# A nanobody against a bacterial GNAT family N-acetyltransferase

Target sequence: MGVSFRAATPSDIPALHALVESGYRGDSAKQGWTHEADLLGGQRTDQAALAEMIADPAQTILLAERDGALIGCVLIADKGGGVGYMGLLTVSPSLQAGGVGRALIGAAEAHARDALGAHTMELTVIKQRRELVEWYLRRGYALTGREEPFPLDDPRFGLPKTRDLVFVVLARAI

Starting nanobody: DVQLQESGGGLVQAGGSLRLSCAASGSLSRFWSVGWWRQAPGKEREFVARIHRSGSTNLADSVKGRFTISIDSAENTLALQMNRLKPEDTAVYYCFARGAFIYWGQGTQVTVSS

Backbone model:
């Protein structure tokens, strides 16, 4: 489908920030098939946080582009011990088709395998986002039974509309 | 939430040593990695060192052979041993703890005089 992938650089930060916020928060996020806007307000990230992710040698943000336009992204982080982490998975809310999300996961898994030597990819999903959990199950991920706390009191990660937010951890052999 | 507090910063002559500590309000073992970044005046924050839960470490090229990172699990503290310090190591040093989110300490000043 003419989608290409490349690593983000600092010059990408303004466009990357706009993409991530459009996919996770507010009325633009509600145009997507799934979102967090009913669970969280405020920002999902900020430009300083993105700069730190790009500068960190244990992390990579891959960008998905089509026809010169940024249409998606994914963060890959090295957890050590042969385990990668996938986060910040974003597809432009107006571009749904489903194929870009699968392509981003495939690119992230390939990066984790080839660059990090990872044999397992892990990710976290807000437990209440059941449609997203089920989407990852259909992509071959499995619930690990582990949960991780959500940073309820740190506005860098959003303004929770409920205090029972928690992450479930999913994993896949890669 | 986790709170991180750095200590051990100060003024030292070039060639000297300092040991930074980072105390955590919750168990460091729940994080996939912990480590240090630093920020010199007028510069962006830069990576210094990390230790993964697995025990493996990463250090920035500029500090390899001079800095050592370790965890004392009995005391629930992260340490950075800094040897053969140079004036270019002058910065505010921040400890971090990384899980799905990253937590930062407030920083401790290290100043290396020539």
């Amino acid at each position: 489908m003419g989608v290409s992938f490349r690593a983000a650089t600092p010059s990408d930060i303004p466009a990357l920030h706009a993409l991530v916020e459009s996919g996770y928060r507010g009325d633009s996020a509600k145009q997507g098939w799934t979102h967090e806007a009913d669970l969280l307000g405020g920002q999902r990230t900020d430009q300083a946080a993105l700069a730190e992710m790009i500068a960190d040698p244990a992390q990579t943000i891959l960008l998905a582009e089509r026809d010169g336009a940024l249409i998606g992204c994914v963060l890959i982080a090295d957890k050590g011990g042969g385990v990668g982490y996938m986060g910040l998975l974003t597809v432009s809310p107006s571009l749904q088709a489903g194929g870009v999300g699968r392509a981003l996961i495939g690119a992230a898994e390939a990066h984790a395998r080839d660059a990090l030597g990872a044999h397992t990819m892990e990710l976290t999903v807000i437990k209440q986002r059941r449609e997203l959990v089920e989407w990852y199950l259909r992509r071959g991920y499995a619930l690990t039974g582990r949960e991780e706390p959500f940073p309820l009191d740190d506005p860098r990660f959003g303004l929770p509309k409920t205090r029972d937010l928690v992450f479930v951890v999913l994993a896949r052999a890669i | 939430d986790v709170q991180l507090q750095e200590s051990g910063g100060g003024l030292v002559q070039a060639g000297g040593s300092l040991r930074l500590s980072c105390a955590a309000s919750g168990s460091l073992s729940r994080f996939w990695s912990v480590g240090w970044w630093r920020q010199a005046p007028g510069k962006e924050r830069e990576f210094v060192a990390r230790i993964h839960r697995s025990g493996s470490t990463n250090l920035a090229d500029s500090v390899k052979g001079r800095f050592t990172i370790s965890i004392d699990s009995a005391e629930n503290t992260l340490a950075l041993q800094m040897n053969r310090l140079k004036p270019e190591d002058t910065a505010v040093y921040y400890c971090f703890a990384r899980g799905a989110f990253i937590y930062w300490g407030q920083g401790t000043q290290v100043t290396v005089s020539s």

The site spans the target's helical Glu52 and Ala55, the adjoining Asp56 to Gln59, a strand and loop from Asp78 to Gly81, and a patch around Phe157 and Phe167. Numbering runs sequentially along each chain, without an antibody scheme. All structures and binding outcomes here are predictions, with no measurements behind them.

Every replacement is made in the nanobody and judged against the working design, the best so far.

## CDR3 and its base

Ala100 only grazes target Tyr85, Thr124, Glu148 and Phe167. Would p.Ala100Ile disrupt binding?

Prediction: No, it enhances binding, and this becomes the working design. Isoleucine packs against target Thr124, Glu148 and Phe167. Filling that space probably outweighs the loss of a backbone hydrogen bond from nanobody Ile102 to target Arg156.

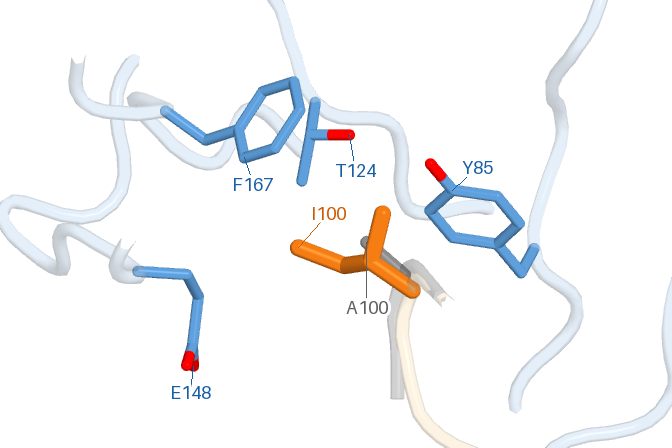
p.Ala100Ile beside target Tyr85, Thr124, Glu148 and Phe167, with the old side chain gray, the new one orange and target residues blue. Each close-up shows one of several predicted models, with close polar atoms joined by dashes; the text follows the consensus of the predictions, so the two can differ.

Arg98 hydrogen-bonds to target Gln59. Could p.Arg98Ile weaken the interaction?

Prediction: Yes, it likely does, so arginine stays. Isoleucine cannot make that bond and only brushes target Asp56 and Gln59. The nanobody also shifts and rearranges other contacts, making a single cause hard to assign.

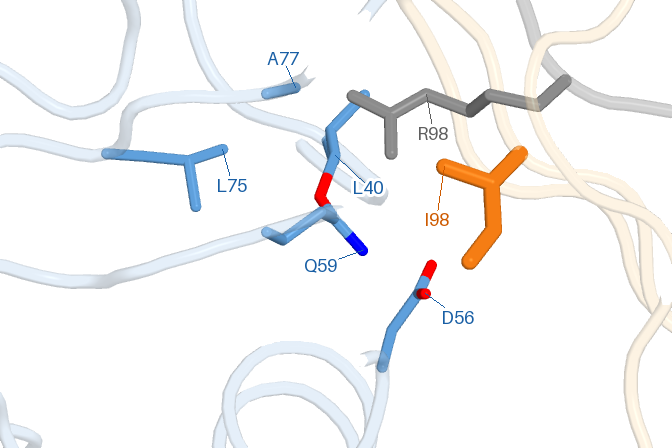
p.Arg98Ile near target Asp56, Gln59, Leu75 and Ala77.

Starting again from arginine and its bond to Gln59, is p.Arg98Pro affinity-enhancing, affinity-reducing or affinity-neutral?

Prediction: Affinity-neutral, and it is not adopted. Proline also loses the bond, but nanobody Trp32 and Phe96 gain packing against target Ala77 and Asp56, respectively, and Ile102 regains its bond to target Arg156. These gains may compensate.

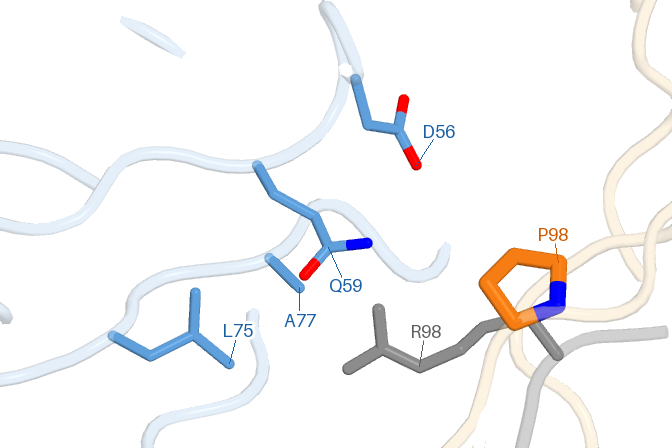
p.Arg98Pro near target Asp56, Gln59, Leu75 and Ala77.

## CDR2 and CDR1

His52 lies against target Asp78, Lys79 and Gly80. Would p.His52Ser disrupt binding?

Prediction: No, binding looks undisturbed, though histidine is retained. Little serine makes no lasting contact with the target, suggesting that histidine contributes little net benefit here.

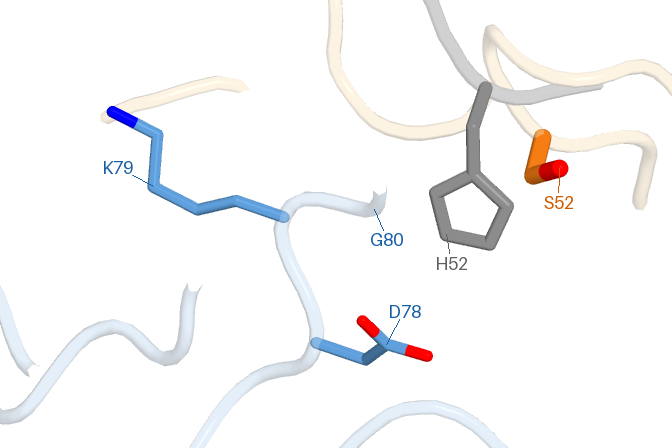
p.His52Ser beside target Asp78, Lys79 and Gly80.

Ser54 sits at the edge of contact with target Gly80 and Gly81. Could p.Ser54Asp weaken the interaction?

Prediction: Unlikely; it should strengthen it, and Asp54 joins Ile100 in the working design. Aspartate hydrogen-bonds to the Gly81 backbone, and nanobody Ile102 recovers its bond to target Arg156. Glycine leaves the backbone accessible, which plausibly suits a short hydrogen-bond acceptor.

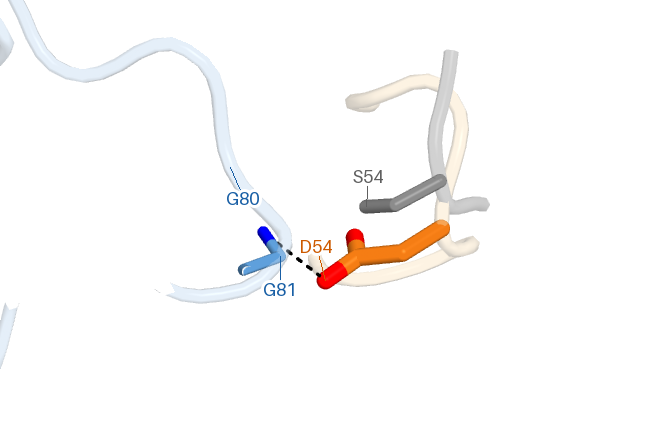
p.Ser54Asp beside target Gly80 and Gly81.

Trp32, in CDR1, rests on target Lys79 and Tyr85. Does p.Trp32Leu enhance affinity, reduce it or leave it unchanged?

Prediction: Strongly affinity-reducing, so tryptophan stays. The complex can no longer be modelled with confidence, leaving no new contacts to interpret. Leucine presumably cannot replace the broad ring spanning the lysine and tyrosine.

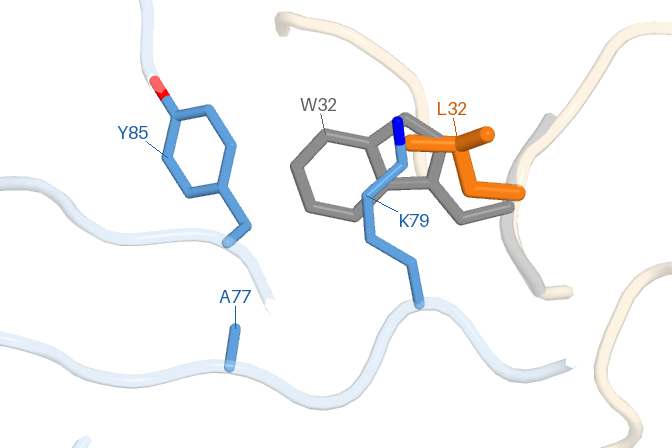
p.Trp32Leu, overlaid on the earlier design's pose, with target Ala77, Lys79 and Tyr85.

Arg50 forms a salt bridge with target Asp56 and packs against Ala58. Would p.Arg50Lys disrupt binding?

Prediction: Yes, severely, and arginine is kept. No reliable binding arrangement emerges. Since lysine preserves the charge, the site may depend on arginine's reach and its flat group of hydrogen-bond donors.

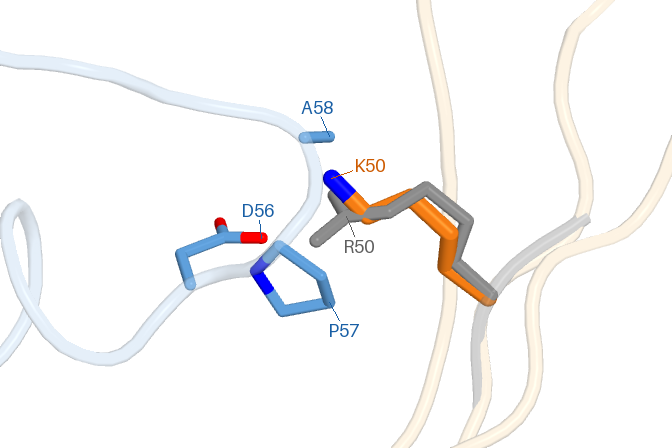
p.Arg50Lys, overlaid on the earlier design's pose, with target Asp56, Pro57 and Ala58.

Asn58 has no persistent contact with the target. Could p.Asn58Val weaken the interaction?

Prediction: Yes, it probably does, and it is set aside. Valine makes no stable contact either. Nanobody Ile102 loses its bond to target Arg156, and nanobody Asp1 nears the similarly charged target Asp154, but nothing local explains the result.

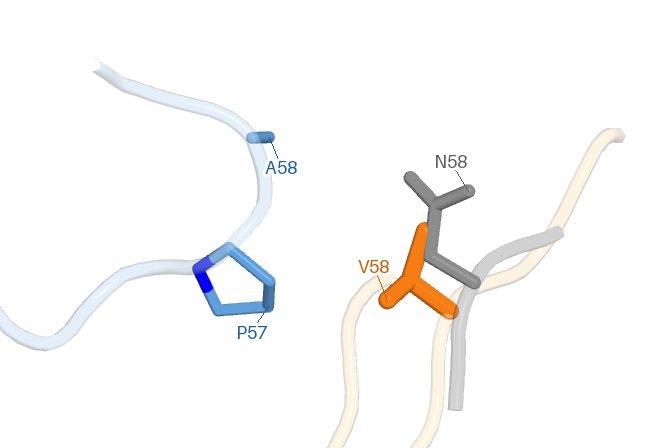
p.Asn58Val near target Pro57 and Ala58.

In the working design, His52 hydrogen-bonds to the backbone of target Asp78 and packs against Lys79 and Gly80. Which is p.His52Lys: affinity-enhancing, affinity-reducing or affinity-neutral?

Prediction: Affinity-reducing, so it is dropped. Lysine gains a salt bridge to Asp78 but gives up histidine's contacts, while nanobody Arg53 approaches target Lys79. Crowded positive charges may cost more than the bridge returns.

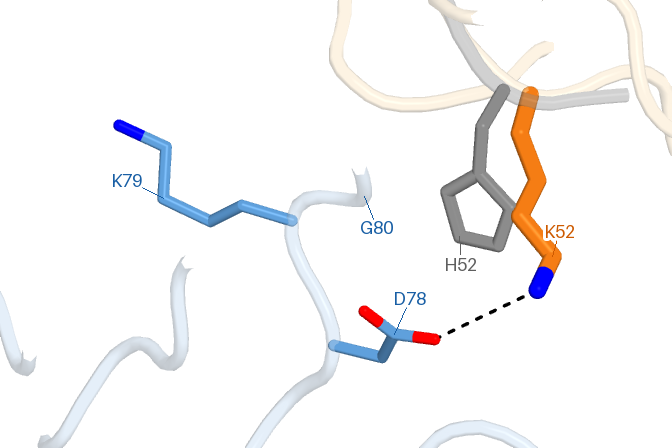
p.His52Lys beside target Asp78, Lys79 and Gly80.

Take the same histidine, bonded to Asp78 and resting on Lys79 and Gly80. Would p.His52Phe disrupt binding?

Prediction: No, it improves binding, and Phe52 enters the working design. Phenylalanine forgoes the hydrogen bond and packs against all three target residues. A larger, nonpolar ring probably covers this stretch well, with no polar atoms to pull out of water.

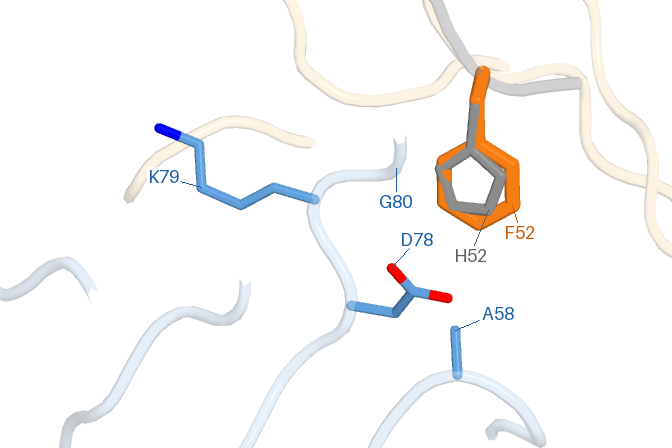
p.His52Phe with target Ala58, Asp78, Lys79 and Gly80.

## Where CDR3 and CDR2 meet the target

Arg98 still holds its hydrogen bond to target Gln59. Could p.Arg98Glu weaken the interaction?

Prediction: Yes, weakening is likely, and arginine remains. Glutamate also bonds to Gln59, but puts a negative charge near target Asp56. Repulsion is the probable cost, even with the bond preserved.

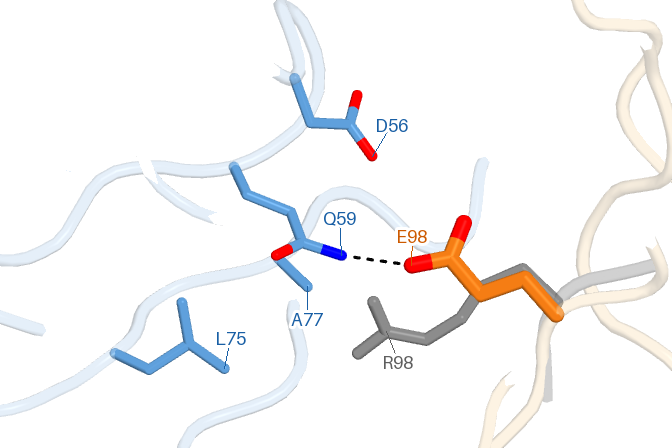
p.Arg98Glu near target Asp56, Gln59, Leu75 and Ala77.

Phe52 covers target Asp78, Lys79 and Gly80. Is p.Phe52Met a gain in affinity, a loss or neutral?

Prediction: A loss, so phenylalanine stays. Methionine reaches Asp78 and Lys79 but misses Gly80, and nanobody Arg53 again nears target Lys79. A flexible chain seems a poorer fit than the ring, despite a salt bridge gained between nanobody Arg45 and target Glu52.

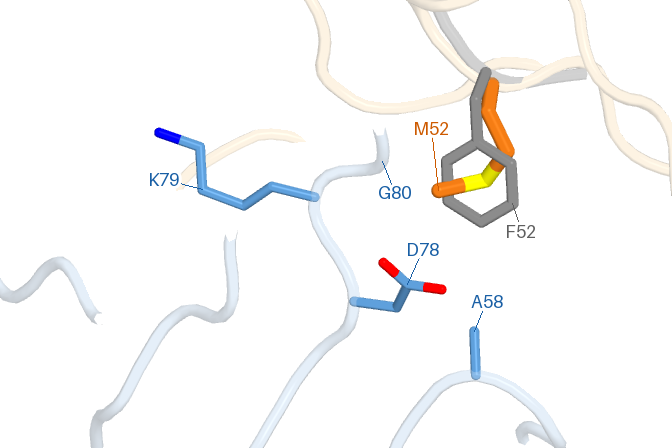
p.Phe52Met with target Ala58, Asp78, Lys79 and Gly80.

Phe101 nestles against target Pro151, Phe157 and Phe167. Would p.Phe101Met disrupt binding?

Prediction: No, binding appears much the same, and the working design is unchanged. Methionine keeps the Phe157 contact and trades the others for Arg156. This patch apparently accepts more than one hydrophobic shape.

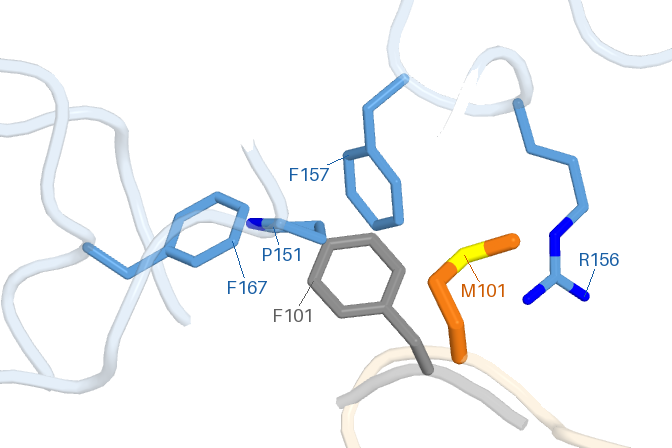
p.Phe101Met among target Pro151, Arg156, Phe157 and Phe167.

Return to Arg98 and its partner, target Gln59. Could p.Arg98Thr weaken the interaction?

Prediction: Yes, it likely weakens it and is not kept. Threonine scarcely reaches Gln59, and nanobody Trp37 loses its packing against target Glu52. Given proline's result, the missing bond probably hurts when too little is gained elsewhere.

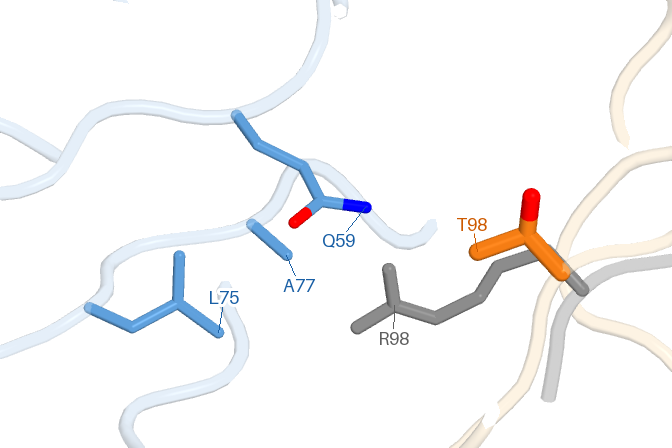
p.Arg98Thr near target Gln59, Leu75 and Ala77.

With Phe52 spread across target Asp78 to Gly80, how would you categorise p.Phe52Leu: enhancing, reducing or neutral?

Prediction: Affinity-reducing by a wide margin, so the ring stays. Leucine packs only against Gly80, and nanobody Asp54 presses against both target glycines. Its branched shape may fit badly; lost contact alone seems insufficient, since serine earlier matched histidine without any.

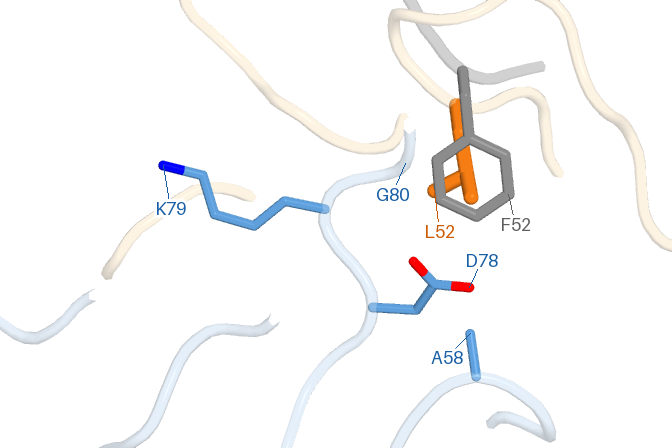
p.Phe52Leu with target Ala58, Asp78, Lys79 and Gly80.

Tyr103 just skims target Arg156. Would p.Tyr103Val disrupt binding?

Prediction: No, binding looks about the same, and tyrosine is left in place. Valine has no sustained target contact, and nanobody Phe101 slips off target Phe167. Position 103 appears peripheral.

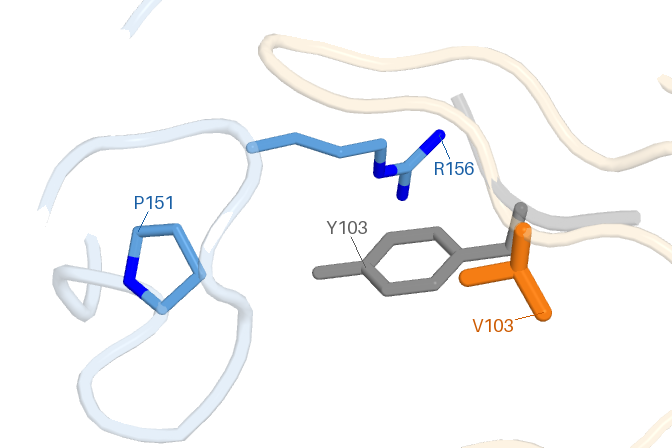
p.Tyr103Val near target Pro151 and Arg156.

## What the target wants

The best design is p.His52Phe/p.Ser54Asp/p.Ala100Ile, with a confidently modelled interface and a far better predicted outcome than the starting nanobody.

Final sequence: DVQLQESGGGLVQAGGSLRLSCAASGSLSRFWSVGWWRQAPGKEREFVARIFRDGSTNLADSVKGRFTISIDSAENTLALQMNRLKPEDTAVYYCFARGIFIYWGQGTQVTVSS

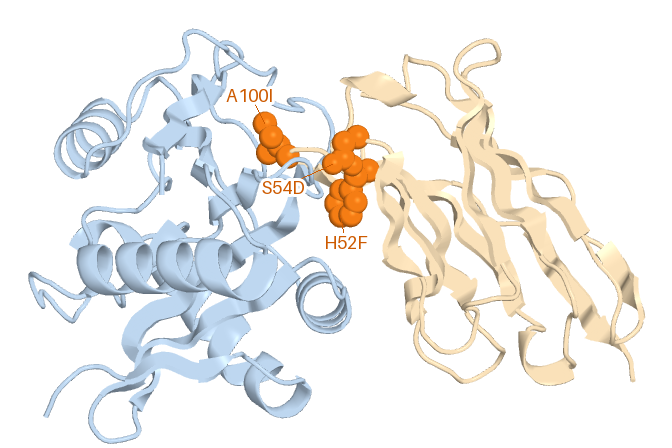
The whole final complex, target pale blue and nanobody pale orange, with side chains that differ from the start as orange spheres.

The predictions favor keeping the nanobody's Trp32 against target Lys79 and Tyr85, and its Arg50 paired with target Asp56. Framework Trp37 and Phe47 also pack against the target, between Glu52 and Pro57, though neither is varied here.

In CDR2, they favor a flat, nonpolar ring at 52 over target Asp78 to Gly80, and aspartate at 54 to meet the Gly81 backbone. In CDR3, they favor isoleucine at 100 to fill the space beside target Thr124, Glu148 and Phe167, and a sizeable hydrophobic residue at 101 against target Phe157. Arginine suits 98, although proline is tolerated, and 103 can do without its ring.

They argue against leucine at 32, lysine at 50, valine at 58, lysine, methionine or leucine at 52, and isoleucine, threonine or glutamate at 98. On this surface, preserving a charge or a hydrophobic character is often not enough: side-chain shape appears to matter too.